# Mutations in a minibinder against a PIN domain-containing protein

A phenylalanine in a loop, just past the end of a helix, marked this site on a PIN domain-containing protein from Alphaproteobacteria. Around it lay other hydrophobic side chains and several glutamates. All structures and outcomes here were computed, so experiments might show different effects on binding.

Target sequence: MRVALDSNILAYLAGVSRSAEDDGKIAKVRELVSRLAESVSLIAPAQTLGELFVVLRRSGASAEEAREVLLEFAEAFGTSASEMRTALSAADLVVDHKLQFWDALIVTAAADAGCALLLSEDMQHGFVTRGLTIINPLADDTHPKLAALIEAS

Starting binder, 84 residues: MRFEFFAELFIARLRRFLRRLPERNPDERRARRAAKRLLRRFRRILREFRRVGPRSERGRRYYLFLRRARREARREPALRELLR

Here is the predicted structure of the unmutated complex.
């Protein structure tokens, strides 16, 4: 099974904190992802790495430091490419659903990589499209599909 | 620490690989041995990193060893396909 990670999830894994609430989220996400890594293949779509770079720069990292973090993620996770078809398919999602284009691009890339789940704090929790289930791993109620993966870990 | 997290993540991938790898032929047995060596190496390096701390001179050296070990593991033919 393949599980994709949204850019905000990557930011938590990198330790980006804007508040004390974020410190708790960083710990929770790191623990969850470490447990899942024993049972699933983790995918960081190429766009989410690009978004992570921007977040790191805004948080005060130099370009060199941000690049080193991206290299760590690229070594740790699988990835998915984006093609012209990926952008066109994302546009279809925007027309059909209430998604921002950049979110739709991540969703499309994750689905094309064969992911069953996309972990995201900001997208619609529980939304299903193209065989992909979007799950907020920080939601109060653990989604049944995520709970099953945690138990298998 | 970010470095500890990525080391733990790589250890988890190696453990998953070892649980799923059959021992039917010489290539699979070679891949298992390589994965076990990497797992022991990463666990040892991570333990030493935690013991000496990331801010010490020795701690900074263990950080560099972890990064080099990860890059070398991705180049290992026996592990390349199965770590993807």
């Amino acid at each position: 099974m393949r599980v994709a990670l949204d850019s905000n999830i990557l930011a938590y894994l990198a330790g980006v904190s804007r508040s004390a609430e974020d410190d708790g989220k960083i710990a929770k996400v790191r623990e969850l992802v470490s447990r899942l890594a024993e049972s699933v293949s983790l995918i960081a779509p190429a766009q989410t790495l690009g978004e992570l770079f921007v977040v790191l720069r805004r948080s005060g990292a130099s370009a060199e430091e941000a690049r080193e973090v991206l290299l760590e993620f690229a070594e740790a996770f699988g990835t998915s490419a984006s093609e012209m078809r990926t952008a066109l398919s994302a546009a279809d999602l925007v027309v059909d659903h209430k998604l921002q284009f950049w979110d739709a691009l991540i969703v499309t890339a994750a689905a094309d990589a064969g992911c069953a789940l996309l972990l995201s704090e900001d997208m619609q929790h529980g939304f299903v499209t193209r065989g992909l289930t979007i799950i907020n791993p920080l939601a109060d109620d653990t989604h049944p599909k995520l709970a099953a993966l945690i138990e298998a870990s | 620490m970010r470095f500890e997290f990525f080391a733990e993540l790589f250890i988890a991938r190696l453990r998953r690989f070892l649980r799923r790898l059959p021992e039917r032929n010489p290539d699979e047995r070679r891949a298992r041995r390589a994965a076990k060596r990497l797992l022991r190496r990463f666990r040892r390096i991570l333990r030493e990193f935690r013991r000496v701390g990331p801010r010490s001179e020795r701690g900074r050296r263990y950080y560099l060893f972890l990064r080099r070990a990860r890059r070398e593991a991705r180049r290992e033919p026996a592990l390349r396909e199965l770590l993807r």

That phenylalanine, target F77, met L9 on helix 1 of the binder. Each mutant was made from the best design so far, called the parent, and compared with it.

## F5E+F6V+R16F

On binder helix 1, F5 lay against target L13, R30 and V33, F6 against target E72, F73 and A76, and R16 along target E38, S39 and V40. Predicted affinity decreased, and the parent was kept. The mutant could not be placed reliably on the target, so lost hydrophobic packing was only a possible explanation.

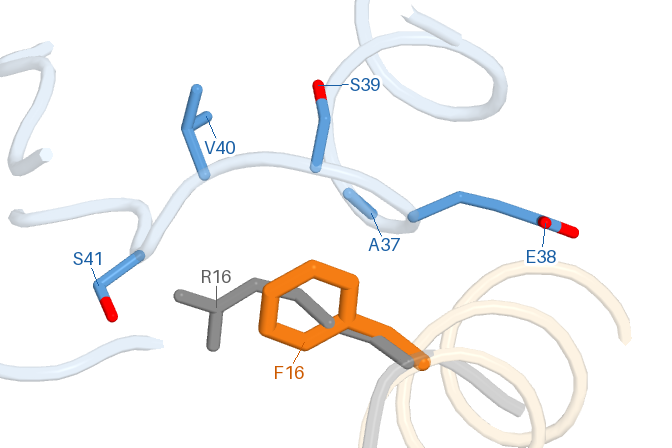
R16F laid onto the parent's pose near target E38, S39 and V40, with the old side chain gray, the new one orange and target residues blue. These views use one predicted model apiece and draw its polar contacts as dashes; some don't hold up in repeat predictions, and the text doesn't count them.

## F6L+L66Y+R84N

Binder F6 touched target E72, F73 and A76, while L66 in helix 3 and the terminal R84 had no stable partners. The modelled interface improved greatly, and this mutant became the parent. L6 still met target E72 and F73, while Y66 and N84 stayed free of the target. Binder R70 gained packing and R74 a salt bridge, both with target E75. The smaller leucine may have let helix 3 settle closer, but no mutation was tested alone.

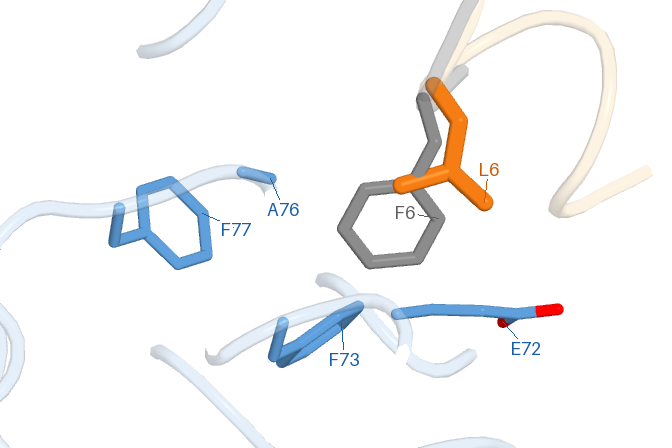
F6L beside target E72, F73, A76 and F77.

## N84Q

The binder's terminal N84 had no lasting contact with the target. Lengthening it to glutamine was predicted to be neutral, and the change was not kept. Q84 found no partner either.

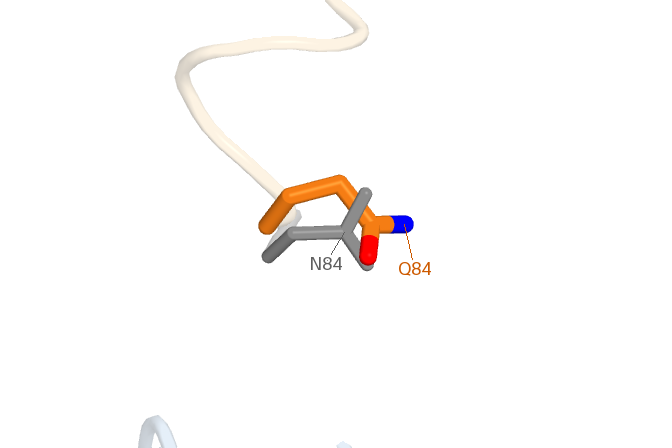
N84Q, with no target residue near enough to draw.

## L6K+E8I+R13Q

Binder L6 rested on target E72 and F73, E8 grazed target S34, and R13 hydrogen-bonded to the backbone of target E75 and A76. The combination was predicted to be deleterious and was dropped. In a shifted pose, K6 formed a salt bridge with target E72 but left F73, I8 met target L13 and R30, and Q13 lay against target E75 and A76. Binder F5 lost target R30 and V33, suggesting that I8 competed for its patch.

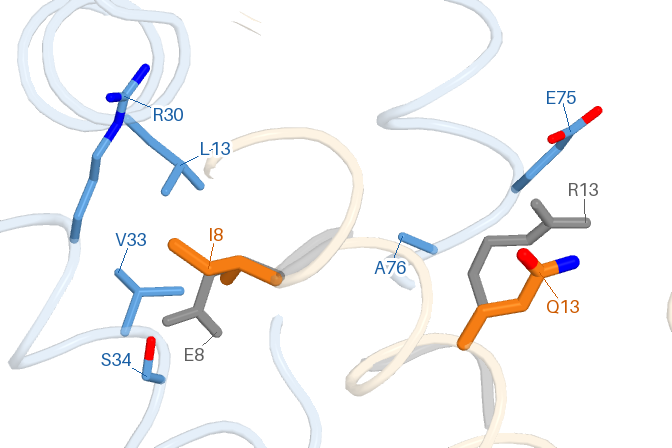
R13Q and E8I, with the parent laid onto the new pose, near target L13, R30, E75 and A76.

## M1S

Binder M1 only brushed target R30. With serine there, predicted affinity increased, and the mutation was carried forward. S1 made equally little contact, but binder R2 gained packing against target F73, and R70 a hydrogen bond to the backbone of target E75. Serine often caps the start of a helix and may have steadied helix 1.

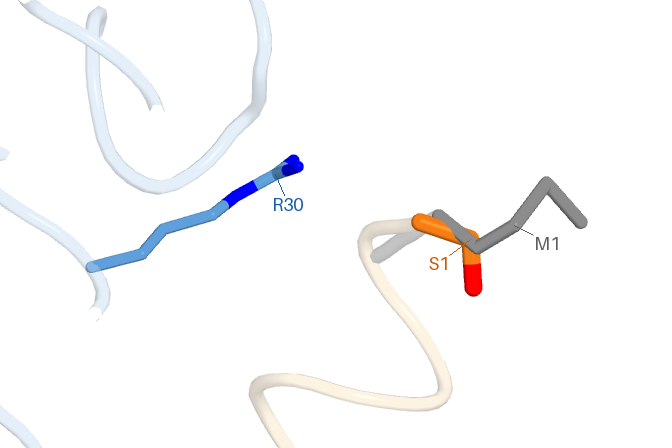
M1S near target R30.

## N84Q on the M1S parent

Binder N84 still lacked a stable partner. Glutamine left predicted affinity essentially unchanged, and the parent stayed. The longer amide again did not engage the target.

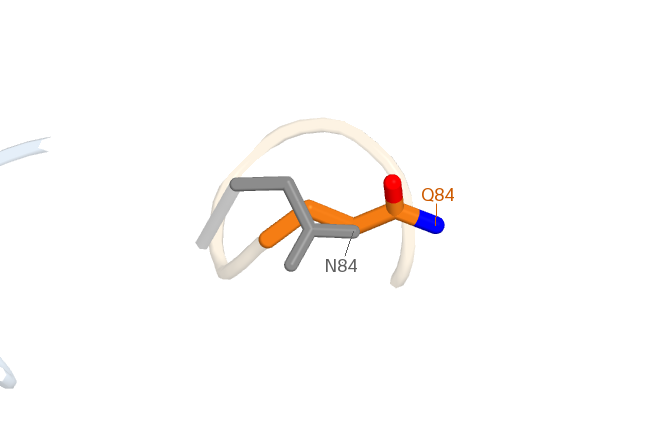
N84Q, with no target residue within drawing range.

## L6P+R67K+R70K

Binder L6 touched target E72 and F73. On helix 3, R67 paired with target E68, and R70 held both the side chain and backbone of target E75. The modelled interface deteriorated sharply, and the mutant was discarded. P6 kept the leucine's partners and both lysines made salt bridges, but K70 lacked the backbone hydrogen bond, and binder R2 lost target A14, E72 and F73. Proline, which cannot donate a helical hydrogen bond, may have distorted the start of helix 1.

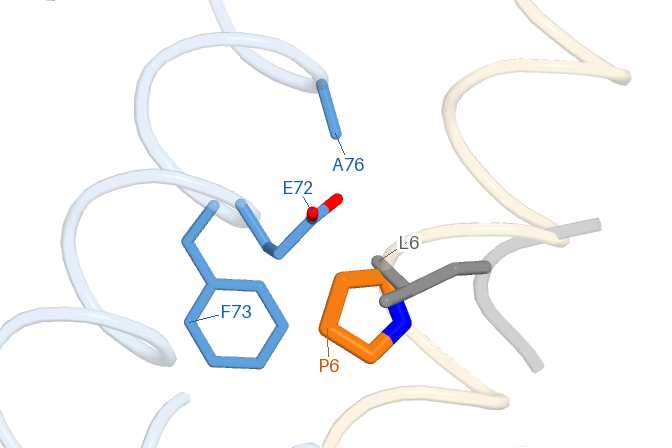
L6P beside target E72, F73 and A76.

## R2I+L6V

Binder R2 lay across target A14, V69 and F73 and formed a salt bridge with E72, while L6 touched target E72 and F73. A large decrease in predicted affinity ruled this pair out. I2 preserved the packing but not the salt bridge, and V6 reached only target F73. Losing hold of target E72 probably contributed, as may the poorer helix-forming tendency of β-branched residues.

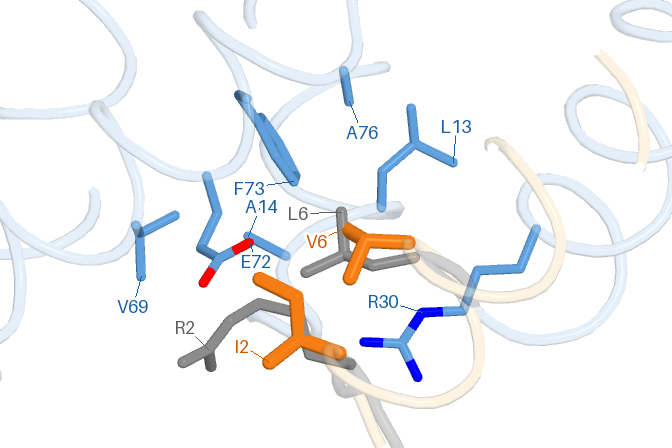
R2I and L6V near target A14, V69, E72 and F73.

## R15Y+R74M

Binder R15 leaned on target E38 and paired with its charge, whereas R74 now barely reached target E75. Predicted affinity decreased, so both arginines stayed. Neither replacement held a target contact, and binder R16 lost a hydrogen bond to the backbone of target S39. The missing salt bridge seemed the likeliest cause, though the mutations were not separated.

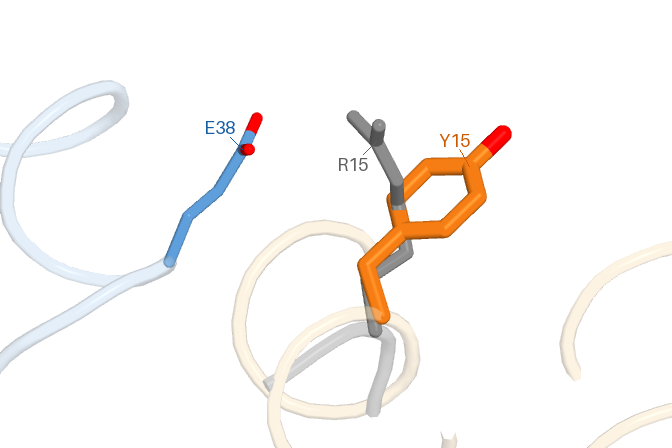
R15Y beside target E38.

## F5T+L9F

Binder F5 sat among target L13, R30, V33 and F77, and L9 also touched target F77. These mutations were predicted to be strongly deleterious and were not kept. No dependable pose emerged, perhaps because threonine was too small and polar to replace the ring at position 5.

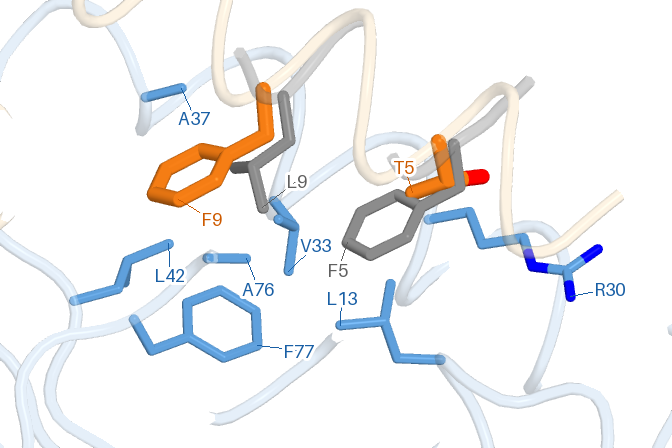
L9F and F5T near target L13, V33, L42 and F77.

## R13Q+N84Q

Binder R13 hydrogen-bonded to the backbone of target A76, and N84 had no regular partner. Predicted affinity increased greatly, making this the new parent. Q13 kept the backbone bond, while Q84 now hydrogen-bonded to the target's R2 and made a backbone hydrogen bond with target S41. Binder R16, R19 and Y63 gained packing against target S41, E38 and E72, respectively.

Since N84Q alone had been neutral on the same parent, the gain needed R13Q, either by itself or together with Q84. The shorter, uncharged side chain may have let the binder's C-terminus approach the target.

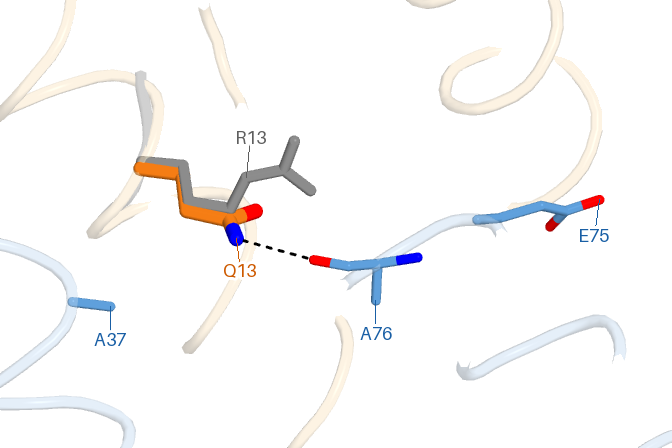
R13Q near target A37, E75 and A76.

## L9F

Binder L9 touched only target F77. With phenylalanine in its place the modelled interface deteriorated, and leucine was retained. F9 reached target V33, A37, L42, A76 and F77, but binder R67 lost its salt bridge to target E68 and its packing against E72. The larger ring may have wedged the surfaces apart, gaining local contacts at the expense of distant ones.

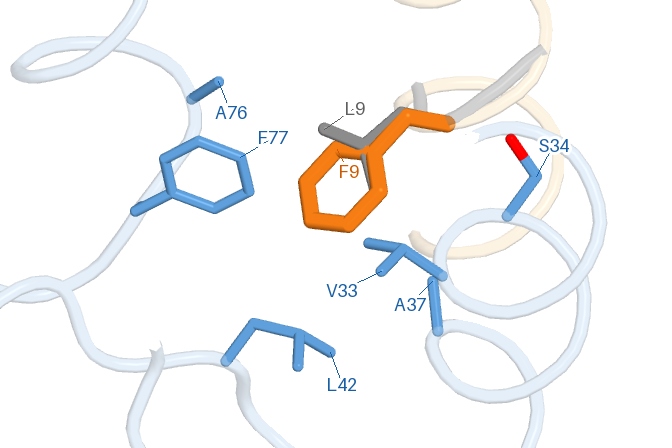
L9F among target V33, A37, L42, A76 and F77.

## L9F+F65V+L83V

Binder L9 met target F77, and F65 had no stable target contact. L83, in helix 4, rested on target A76 and F77 and made a backbone hydrogen bond with S41. The set was predicted to be deleterious and was dropped. F9 made the same contacts as before, while V83 kept only target F77. L9F alone could have accounted for the decline.

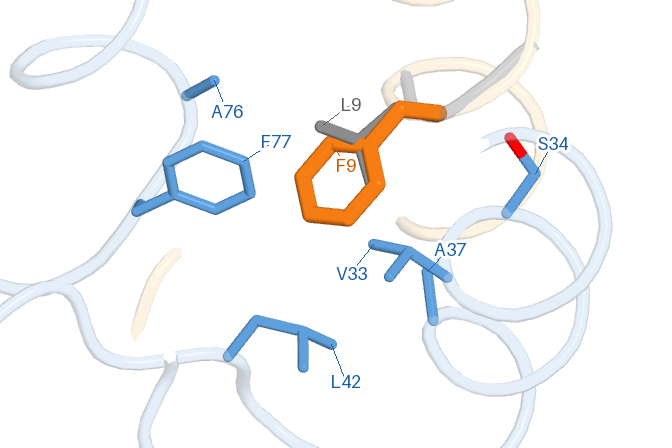
L9F near target V33, A37, L42 and F77.

## F5I+R19F+R67A

Binder F5 covered target L13, R30, V33 and F77, R19 held the side chain and backbone of target E38, and R67 paired with target E68 and E75 while touching E72. Predicted affinity decreased steeply, and the parent stood. The pose was too uncertain to assign contacts. Removing an aromatic anchor along with charge pairs on both flanks probably cost too much, though the shares were unknown.

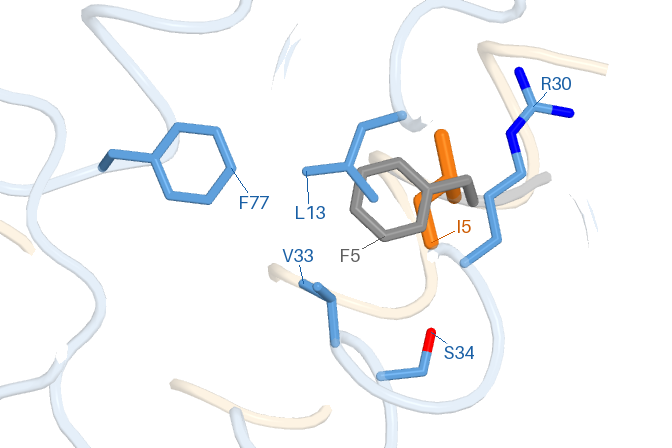
F5I beside target L13, R30, V33 and F77.

## L9F+L82I

Binder L9 lay against target F77, while L82 in helix 4 had no consistent partner. The modelled interface deteriorated markedly, and neither mutation was kept. F9 again spread across the hydrophobic patch, binder Y63 lost its packing against target E72, and R67 its salt bridge to target E68. I82 stayed off the target, so the contacts did not explain why this fared worse than L9F alone.

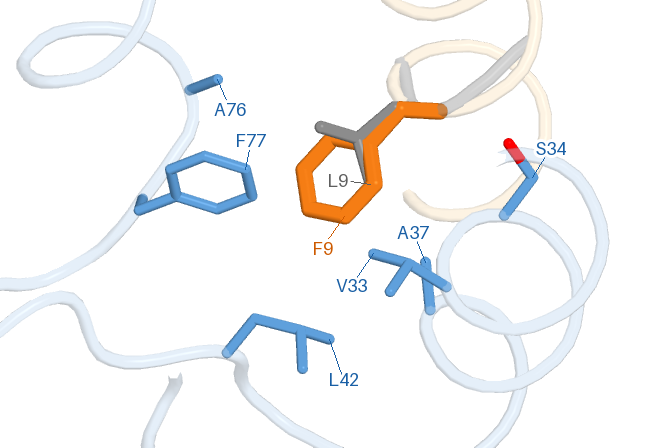
L9F with target V33, S34, A37 and F77.

## S1E+L6I+A12R

Binder S1 grazed target R30, L6 touched target E72 and F73, and A12 sat against target A37 and E38. The mutant was predicted to be strongly deleterious and was discarded. E1 remained marginal, and I6 lost target E72. R12 engaged target S34, R35 and E38, forming a salt bridge with the last, while binder R19 lost its packing against that glutamate. Crowding at position 12, β-branching at 6 or loss of the serine could each have contributed.

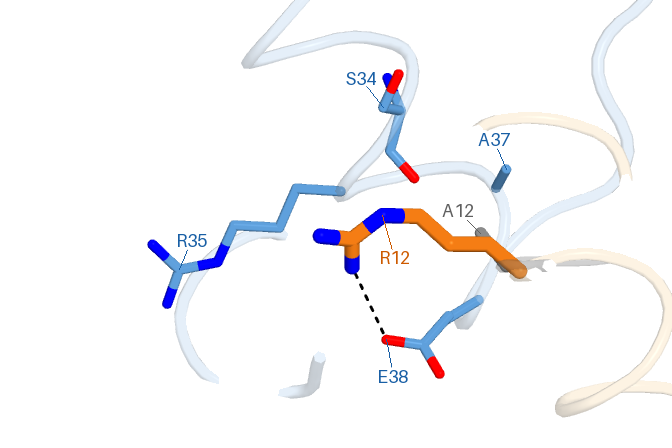
A12R near target S34, R35, A37 and E38.

## R74A+L83V

Binder R74 only skimmed target A74 and E75, while L83 touched target S41, A76 and F77. Predicted affinity held about level, and the parent was retained. The new alanine had no stable contact. V83 kept target A76 and F77 and added packing and a backbone-to-backbone hydrogen bond with G78. That gain may have offset the lost bonds from binder position 83 to target S41 and from Q84 to the target's R2.

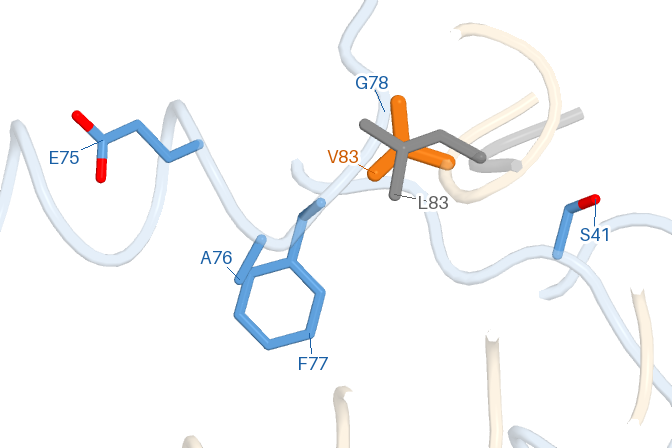
L83V beside target S41, A76, F77 and G78.

## L9F+G59A

Binder L9 touched target F77, and G59 in helix 3 had no lasting target contact. Predicted affinity decreased, leaving the parent in place. F9 made its usual broad contacts, A59 made none, and binder Y63 and R67 lost their packing against target E72. Although alanine generally favors helices, it apparently did not compensate for L9F.

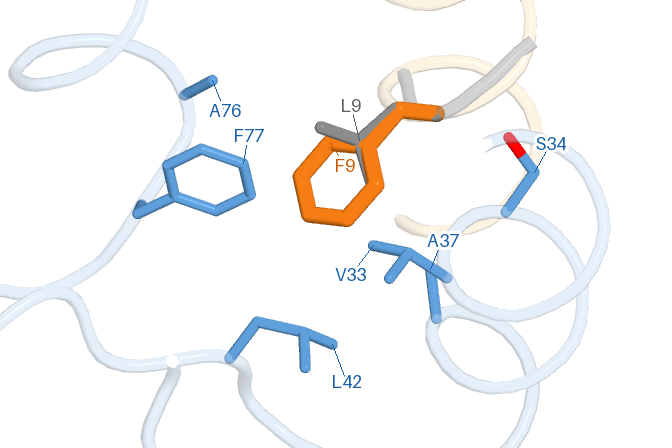
L9F near target A37, L42, A76 and F77.

## L9F+R19K+G59A

Binder L9 met target F77, R19 gripped the side chain and backbone of target E38, and G59 had no partner. The modelled interface deteriorated, and the mutant was not adopted. K19 kept only the salt bridge, and A59 remained off the target. F9 packed as before, and binder R67 again lost target E68 and E72. The resemblance to L9F alone left any cost of the lysine unresolved.

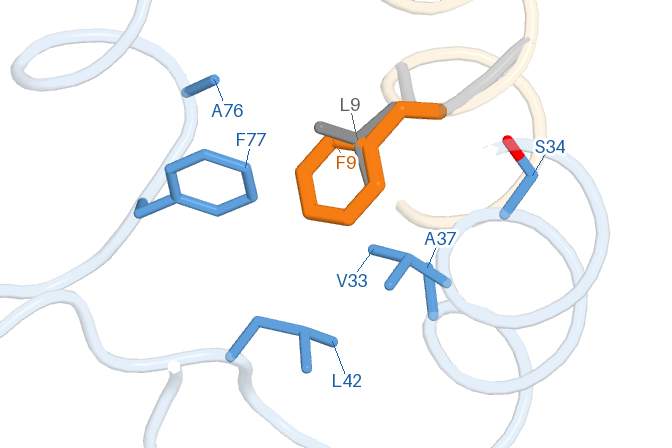
L9F beside target V33, L42, A76 and F77.

## The final design

The best design was M1S+F6L+R13Q+L66Y+R84Q relative to the start. Its predicted affinity was far higher, and its interface was modelled with confidence.

Final sequence: SRFEFLAELFIAQLRRFLRRLPERNPDERRARRAAKRLLRRFRRILREFRRVGPRSERGRRYYLFYRRARREARREPALRELLQ

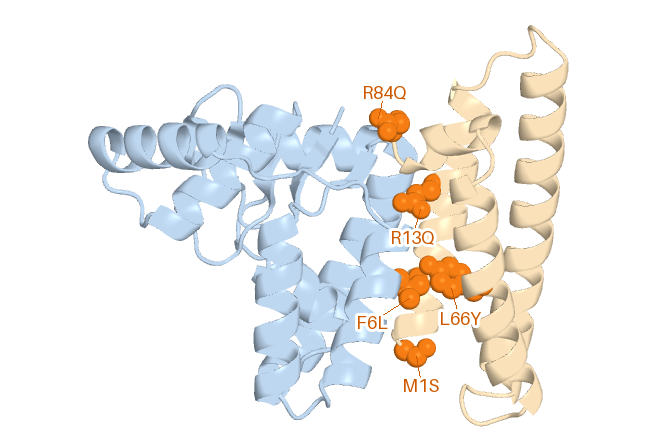
The final complex, with the target pale blue, the binder pale orange and side chains that differ from the start as orange spheres.

## What the target wanted from a binder

The predictions favored a hydrophobic center on binder helix 1: phenylalanine at 5 against target L13, R30, V33 and F77, leucine at 6 against target E72 and F73, and leucine at 9 against target F77. Nearby, the favored design had a small alanine at 12, glutamine at 13 bonded to the backbone of target A76, and serine at the N-terminus.

Around that center, the predictions favored arginines facing the target's glutamates. Binder R2 paired with target E72, R15 and R19 with target E38, R67 with target E68 and E75, and R71 with target E75. Binder R16, Y63 and R70 added packing, while L83 and Q84 reached the target strand at S41.

The clearest thing to avoid was phenylalanine at binder position 9, which lowered predicted affinity despite touching more of the target. On evidence from combined mutations only, the predictions also disfavored replacing binder F5, putting proline, lysine or a β-branched residue at 6, enlarging 12, and removing the arginines that paired with target E38 and E72.